The target was a Cupin 2 conserved barrel domain-containing protein from the Microgenomates group.

Target sequence: MNAQKVIEELKKQYPGKNIIINDPDNPTEVICEVEPASLNPERSVAIAVLDSNVKHYHRLAKEIYEVIKGNLEITKEGKTYFLSPGEKLEIQPEEYHMAMGKETWVKVTSEPAWTSEDQIPIEEGTKFQ

Starting minibinder sequence: SLMEAYLVADALAAELAKMYREALRGEGGYTPEERQEILAFRRKYLIPYMMYVKELRRLLAAQ

Backbone model:
Amino acid sequence: MNAQKVIEELKKQYPGKNIIINDPDNPTEVICEVEPASLNPERSVAIAVLDSNVKHYHRLAKEIYEVIKGNLEITKEGKTYFLSPGEKLEIQPEEYHMAMGKETWVKVTSEPAWTSEDQIPIEEGTKFQ
Amino acid sequence: SLMEAYLVADALAAELAKMYREALRGEGGYTPEERQEILAFRRKYLIPYMMYVKELRRLLAAQ
């Protein structure tokens, strides 16, 4: 994705909010922490602008994905959902999921608040042998 | 072994997370006092333990 363009747009809409890039050399997800866990450990709100993320699950958090701009493909527990702007999908704790888009803007609400400790990636390259 | 340590620790983390989620929803039959204790447990013990388990997973992936 064009991460520089995405970051500038996020800064315009959410001034002063922390912005995270998943991989500076090959960005596939840029996250703006609109209401971070440091503010409220029981609930967070982020805007994720994404091309893809890795398959993962959360031990604690329930998430709601709401598409703001673009179209989103989410695979949840082996079933694929296609979301247009305004549509939502709820992800329960321990549900494996991954998302794909084309610079798609998604509002992600988490209860309790999202933390990296609560995100467990299921990557092909992390198999135990 | 590291794999055996990871598997035991991961199983315990999953069980503790289940207890926490049940307390949040009132499932599992906990009293209100027990629920508050479980919810307070998250920051002090559950989250740090989950971090420990993630580190074990990272070490296994580096082998």

Every structure and every change in binding here came from prediction rather than measurement.

## Step 1: R57→V

We began on the binder's second helix with R57→V. The arginine had hydrogen-bonded to the backbone of target P121. With this swap, the complex was predicted to be less stable. The variant could not be placed reliably, but valine's side chain cannot make that bond, which may explain the drop.

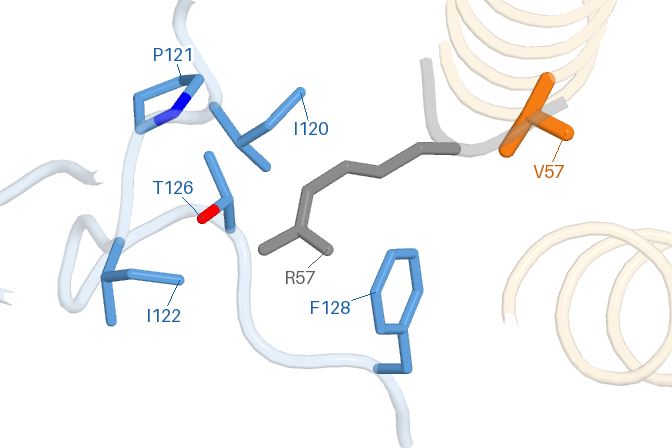
R57→V laid onto the earlier pose near target P121 and F128, with the old side chain gray, the new one orange and target residues blue. Throughout, dashed lines are the polar contacts of just the one model drawn; a bond that most other predictions lack is treated as absent in the text.

## Step 2: L60→R

Next came L60→R, at a binder leucine that rested against target F128. Benchmarked against the starting design, it ranked about equally for predicted binding and was not kept. The arginine found no lasting partner, suggesting that the leucine's contact mattered little.

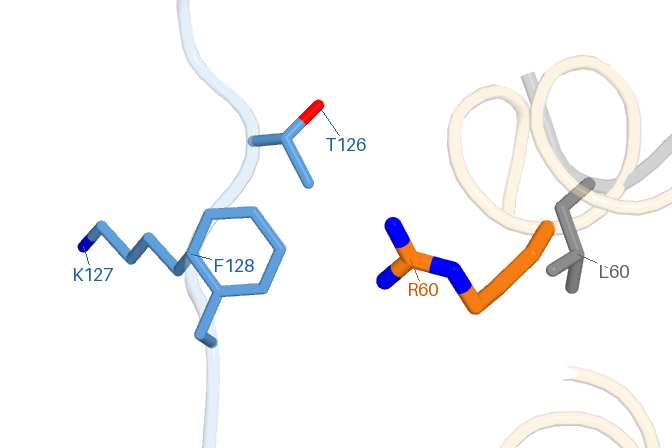
L60→R beside target T126, K127 and F128.

## Step 3: A17→E

On the binder's first helix, A17 lay against target R59. Given A17→E, the binder was expected to bind worse. No trustworthy arrangement emerged. Although glutamate can pair with arginine, this spot may have lacked room for it.

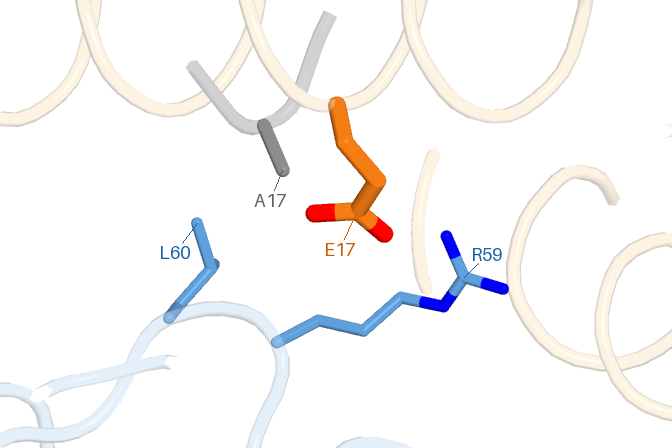
A17→E beside target R59 and L60.

## Step 4: M51→A

M51→A shortened a binder side chain that touched target E117. With alanine there, the modelled complex was far more stable, and this became the best design so far. Alanine still touched E117, while binder A13 met target R59 and binder Y20 met target P112, though binder R42 lost its salt bridge to target E42. Removing bulk probably let the helices settle more snugly.

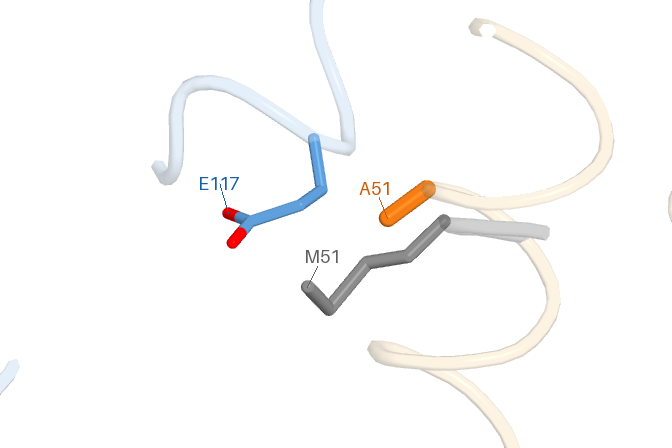
M51→A beside target E117.

## Step 5: I47→W

One turn away, I47→W replaced another binder residue leaning on target E117. Against the best design so far, it ranked far lower for predicted binding. Tryptophan met target T115 instead, and binder Y20 lost target P112. The large ring may have disturbed the close fit.

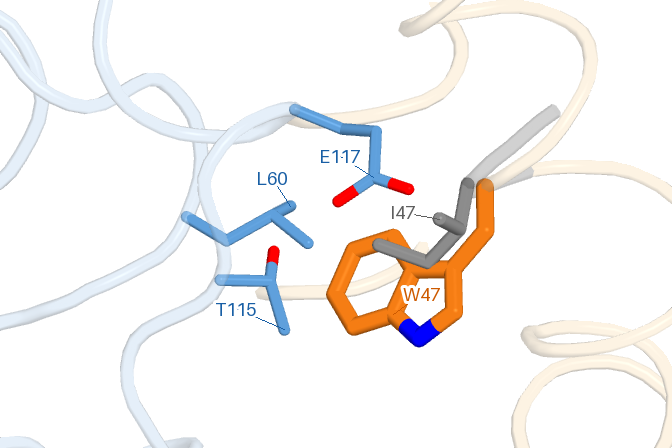
I47→W among target L60, T115 and E117.

## Step 6: A14→R

Binder A14 only grazed target R59 and E94. Given A14→R, the binder was predicted to bind better, and the swap was carried forward alongside M51→A. The arginine formed a salt bridge with E94, which apparently outweighed having the positive charge of R59 nearby.

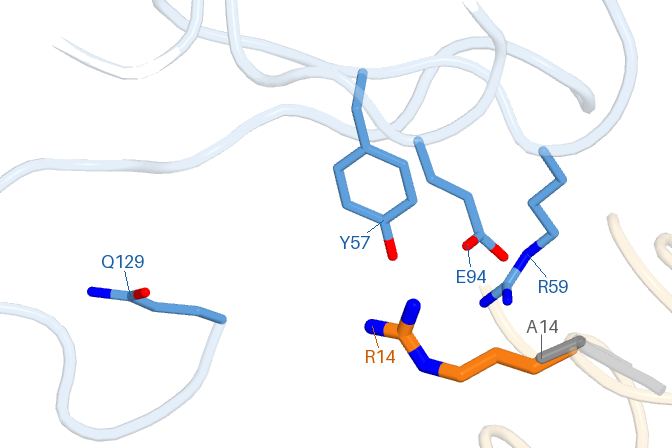
A14→R near target Y57, R59 and E94.

## Step 7: D10→Y

Then came D10→Y, at a binder aspartate that formed a salt bridge with target R59. The resulting complex was computed to be far less stable. There was no dependable structure to inspect, but losing the negative charge opposite R59 was a plausible cause.

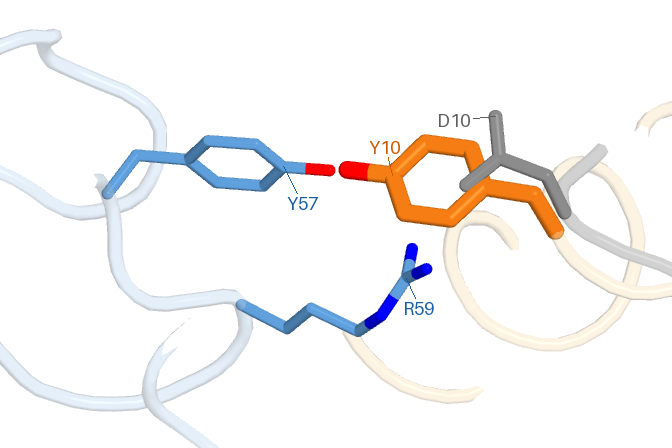
D10→Y laid onto the earlier pose beside target Y57 and R59.

## Step 8: L60→F

We returned to the binder leucine against target F128, this time with L60→F. The variant ranked below the best design so far for predicted binding. Phenylalanine touched target K127 and F128, but binder R57 lost target I120 and binder L24 lost target P112. The ring may have gained its contacts at the expense of more useful ones.

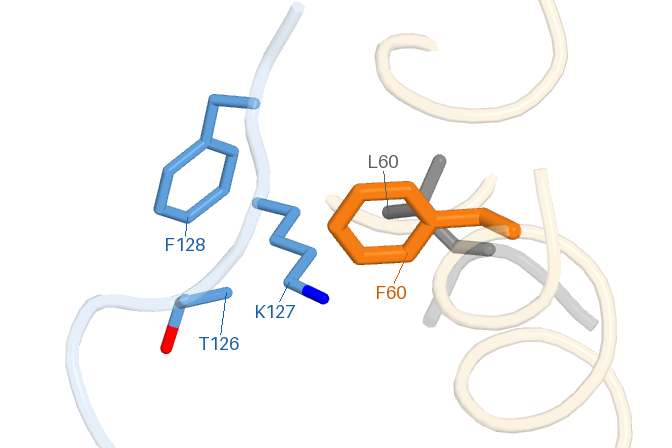
L60→F beside target T126, K127 and F128.

## Step 9: R57→P

By now, binder R57 lay against target I120 and F128 while bonding to the backbone of P121. With R57→P, the binder was expected to bind far worse. Proline kept only a glancing contact with F128. The missing hydrogen bond probably hurt, as with valine, and proline may also have distorted the helix.

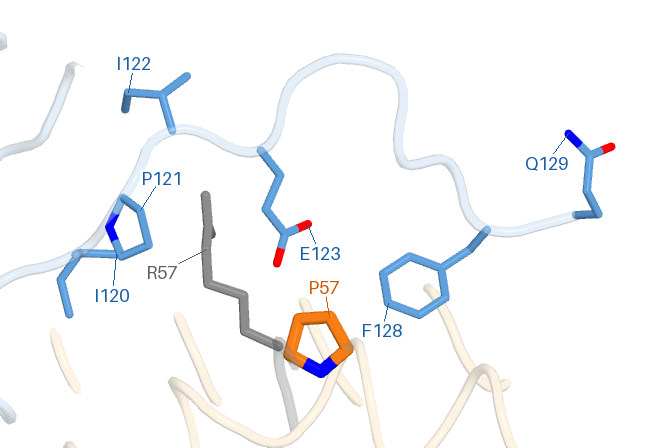
R57→P near target I120, P121 and F128.

## Step 10: D10→E

D10→E added one carbon to the binder side chain paired with target R59. With this swap, the complex was predicted to be less stable. The salt bridge survived, but binder A13 lost its contact with R59. Charge alone seemed insufficient, and the shorter aspartate may have held R59 in a better position.

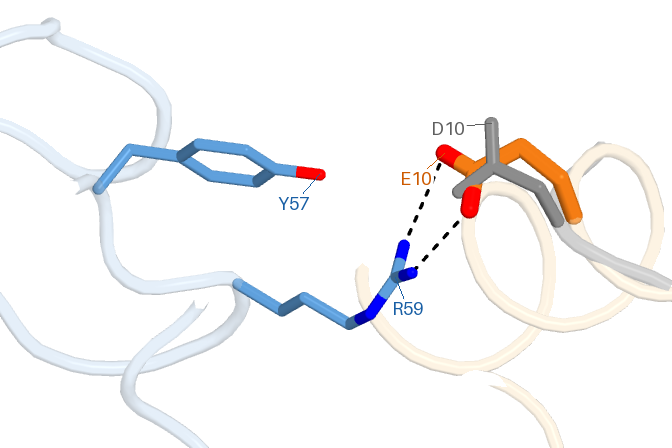
D10→E beside target Y57 and R59.

## Step 11: A61→Y

Near the binder's C-terminus, A61→Y replaced an alanine that just brushed target F128. Compared with the best design so far, it ranked lower for predicted binding. Tyrosine reached target E123, T126 and F128, while binder Y6 and R57 both lost F128. It may simply have displaced existing contacts.

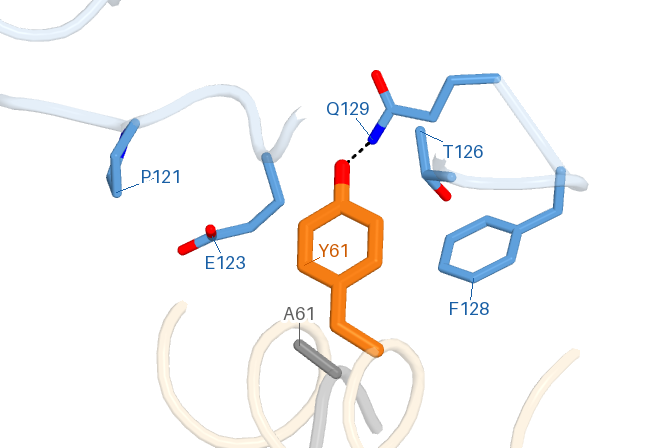
A61→Y near target E123, T126 and F128.

## Step 12: Y20→H

Binder Y20 sat against target L60 and P112. Given Y20→H, the binder was predicted to bind better, so this swap joined M51→A and A14→R. Histidine itself hardly reached target L60. However, binder L39 now touched target E42, and binder R42 regained its salt bridge to E42 and met target L60. The smaller ring perhaps helped by letting the second helix approach these loops.

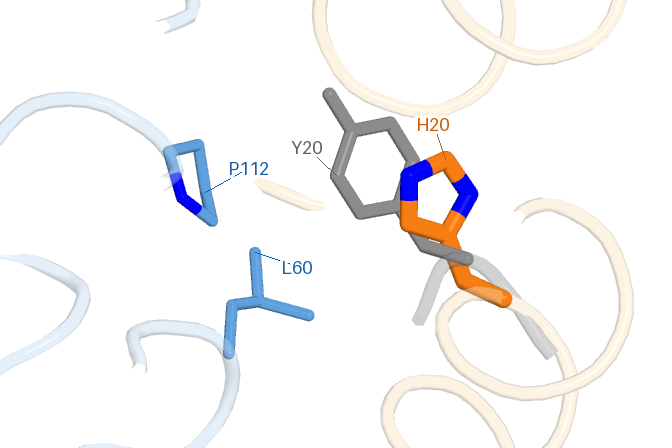
Y20→H beside target L60 and P112.

## Step 13: L60→V

In this new background, binder L60 had no consistent target contact. With L60→V, the modelled complex was about as stable as before, and leucine stayed. Valine touched target F128 and made a backbone hydrogen bond with target K127, but contacts at this edge again seemed to add little.

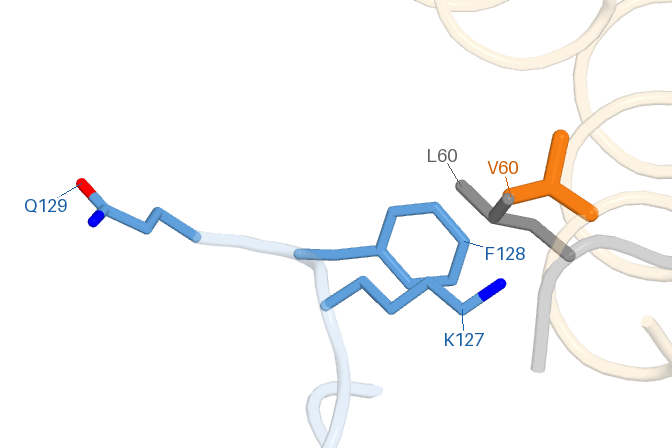
L60→V beside target K127, F128 and Q129.

## Step 14: A17→D

A17→D put a short acidic side chain where the binder's alanine met target R59. It ranked far below the best design so far for predicted binding. The binder sat differently, with aspartate touching R59 and hydrogen-bonding to target Y57, but also lying near the negative target E94. Repulsion and crowding could explain why both acids fared poorly here.

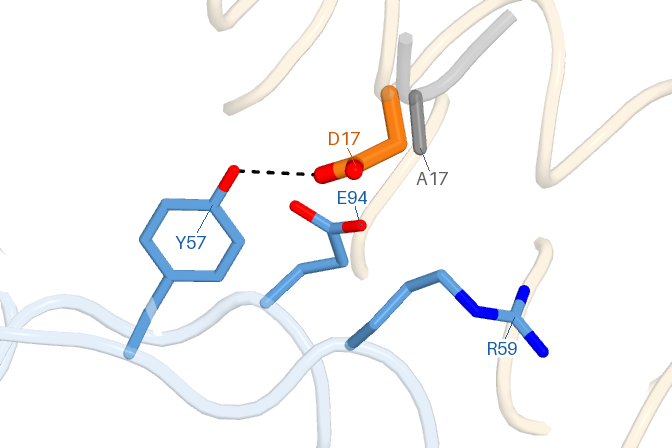
A17→D near target Y57, R59 and E94, with the old binder laid onto the new pose.

## Step 15: A51→Y

Binder A51 was nestled against target E117. Given A51→Y, the binder was expected to bind far worse. Its placement was too uncertain to read contacts from, but alanine had now outranked both methionine and tyrosine, pointing to a shortage of space.

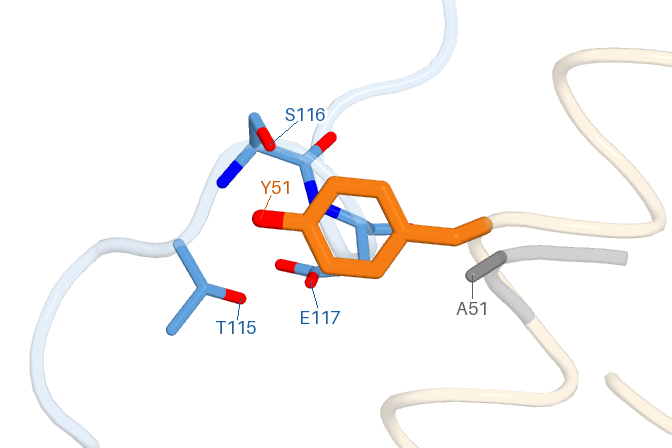
A51→Y laid onto the earlier pose beside target T115, S116 and E117.

## Step 16: R42→Y

R42→Y replaced the binder arginine that paired with target E42 and touched target L60. With tyrosine, the complex was computed to be less stable. The ring kept the L60 contact, but the salt bridge disappeared and binder L39 also lost E42. New packing along the first helix apparently could not compensate.

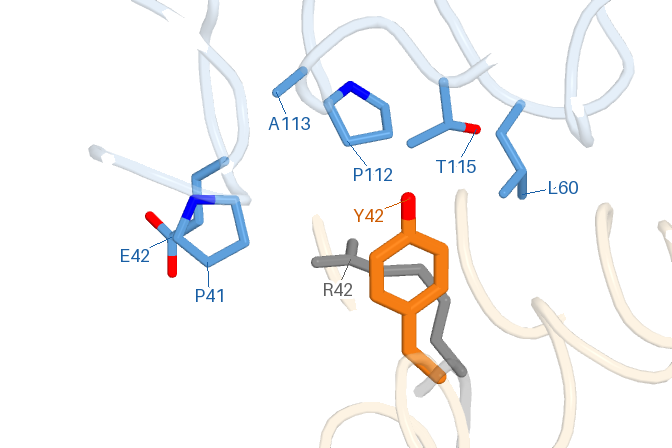
R42→Y near target E42, L60 and P112.

## Step 17: Q63→S

At the binder's tip, Q63→S changed a residue that only skimmed target K127. It ranked about level with the best design so far for predicted binding, and glutamine stayed. Serine made no persistent contact, consistent with a position of little importance to the interface.

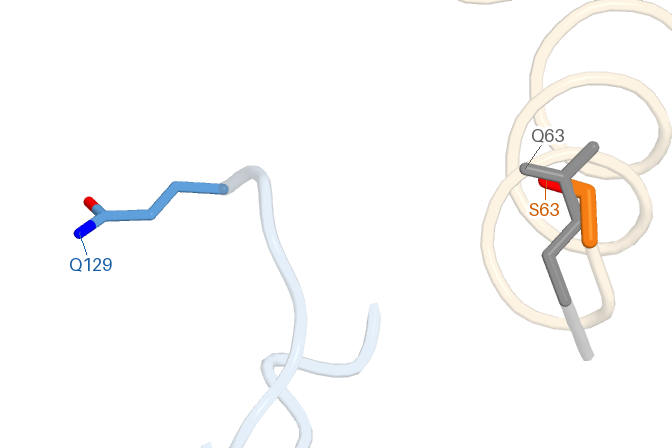
Q63→S beside target Q129.

## Step 18: A13→M

Binder A13 rested on target R59. With A13→M, the binder was predicted to bind worse. Methionine still touched R59, but binder R14 lost its salt bridge to target E94, and binder A51 lost target E117. The extra bulk may have nudged both helices out of position.

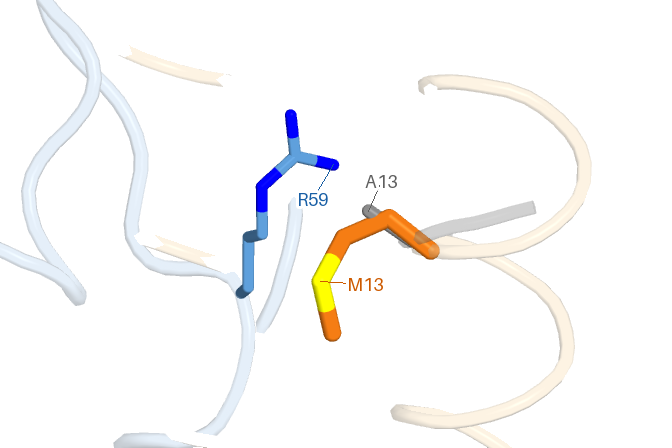
A13→M beside target R59.

## What the target wanted from a binder

The best design overall carried A14→R, Y20→H and M51→A. It ranked far above the start for predicted binding, and its interface was modelled with confidence.

Final sequence: SLMEAYLVADALARELAKMHREALRGEGGYTPEERQEILAFRRKYLIPYMAYVKELRRLLAAQ

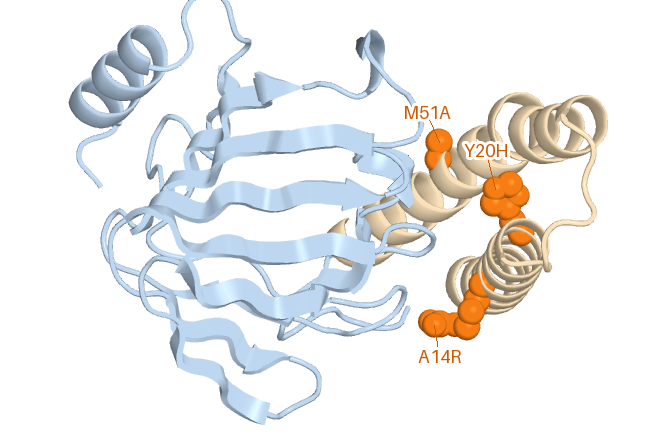
The whole final complex, with the target pale blue, the binder pale orange and the side chains from A14→R, Y20→H and M51→A as orange spheres.

So what did the predictions favor? On the binder's first helix, they favored aspartate at 10 to pair with target R59, with small alanines at 13 and 17 lying against it. Binder R14 and R21 both paired with target E94, although R21 was never varied. At binder position 20, histidine was preferred to tyrosine.

On the second helix, they favored arginine at 42 for target E42, and arginine at 57 for the backbone of target P121. Facing target E117, they preferred isoleucine at 47 and a small alanine at 51. Binder L46 and M50 covered target L60, and binder K54 bonded to the backbone of target S116 and Q119, though no swap tested those three.

The predictions argued against acids at binder position 17, added bulk at 13, 47 or 51, and giving up the salt bridges or backbone bond at 10, 42 and 57. Near the binder's end, positions 60 and 63 tolerated some change, but aromatic rings at 60 or 61 weakened predicted binding even as they touched more of the target.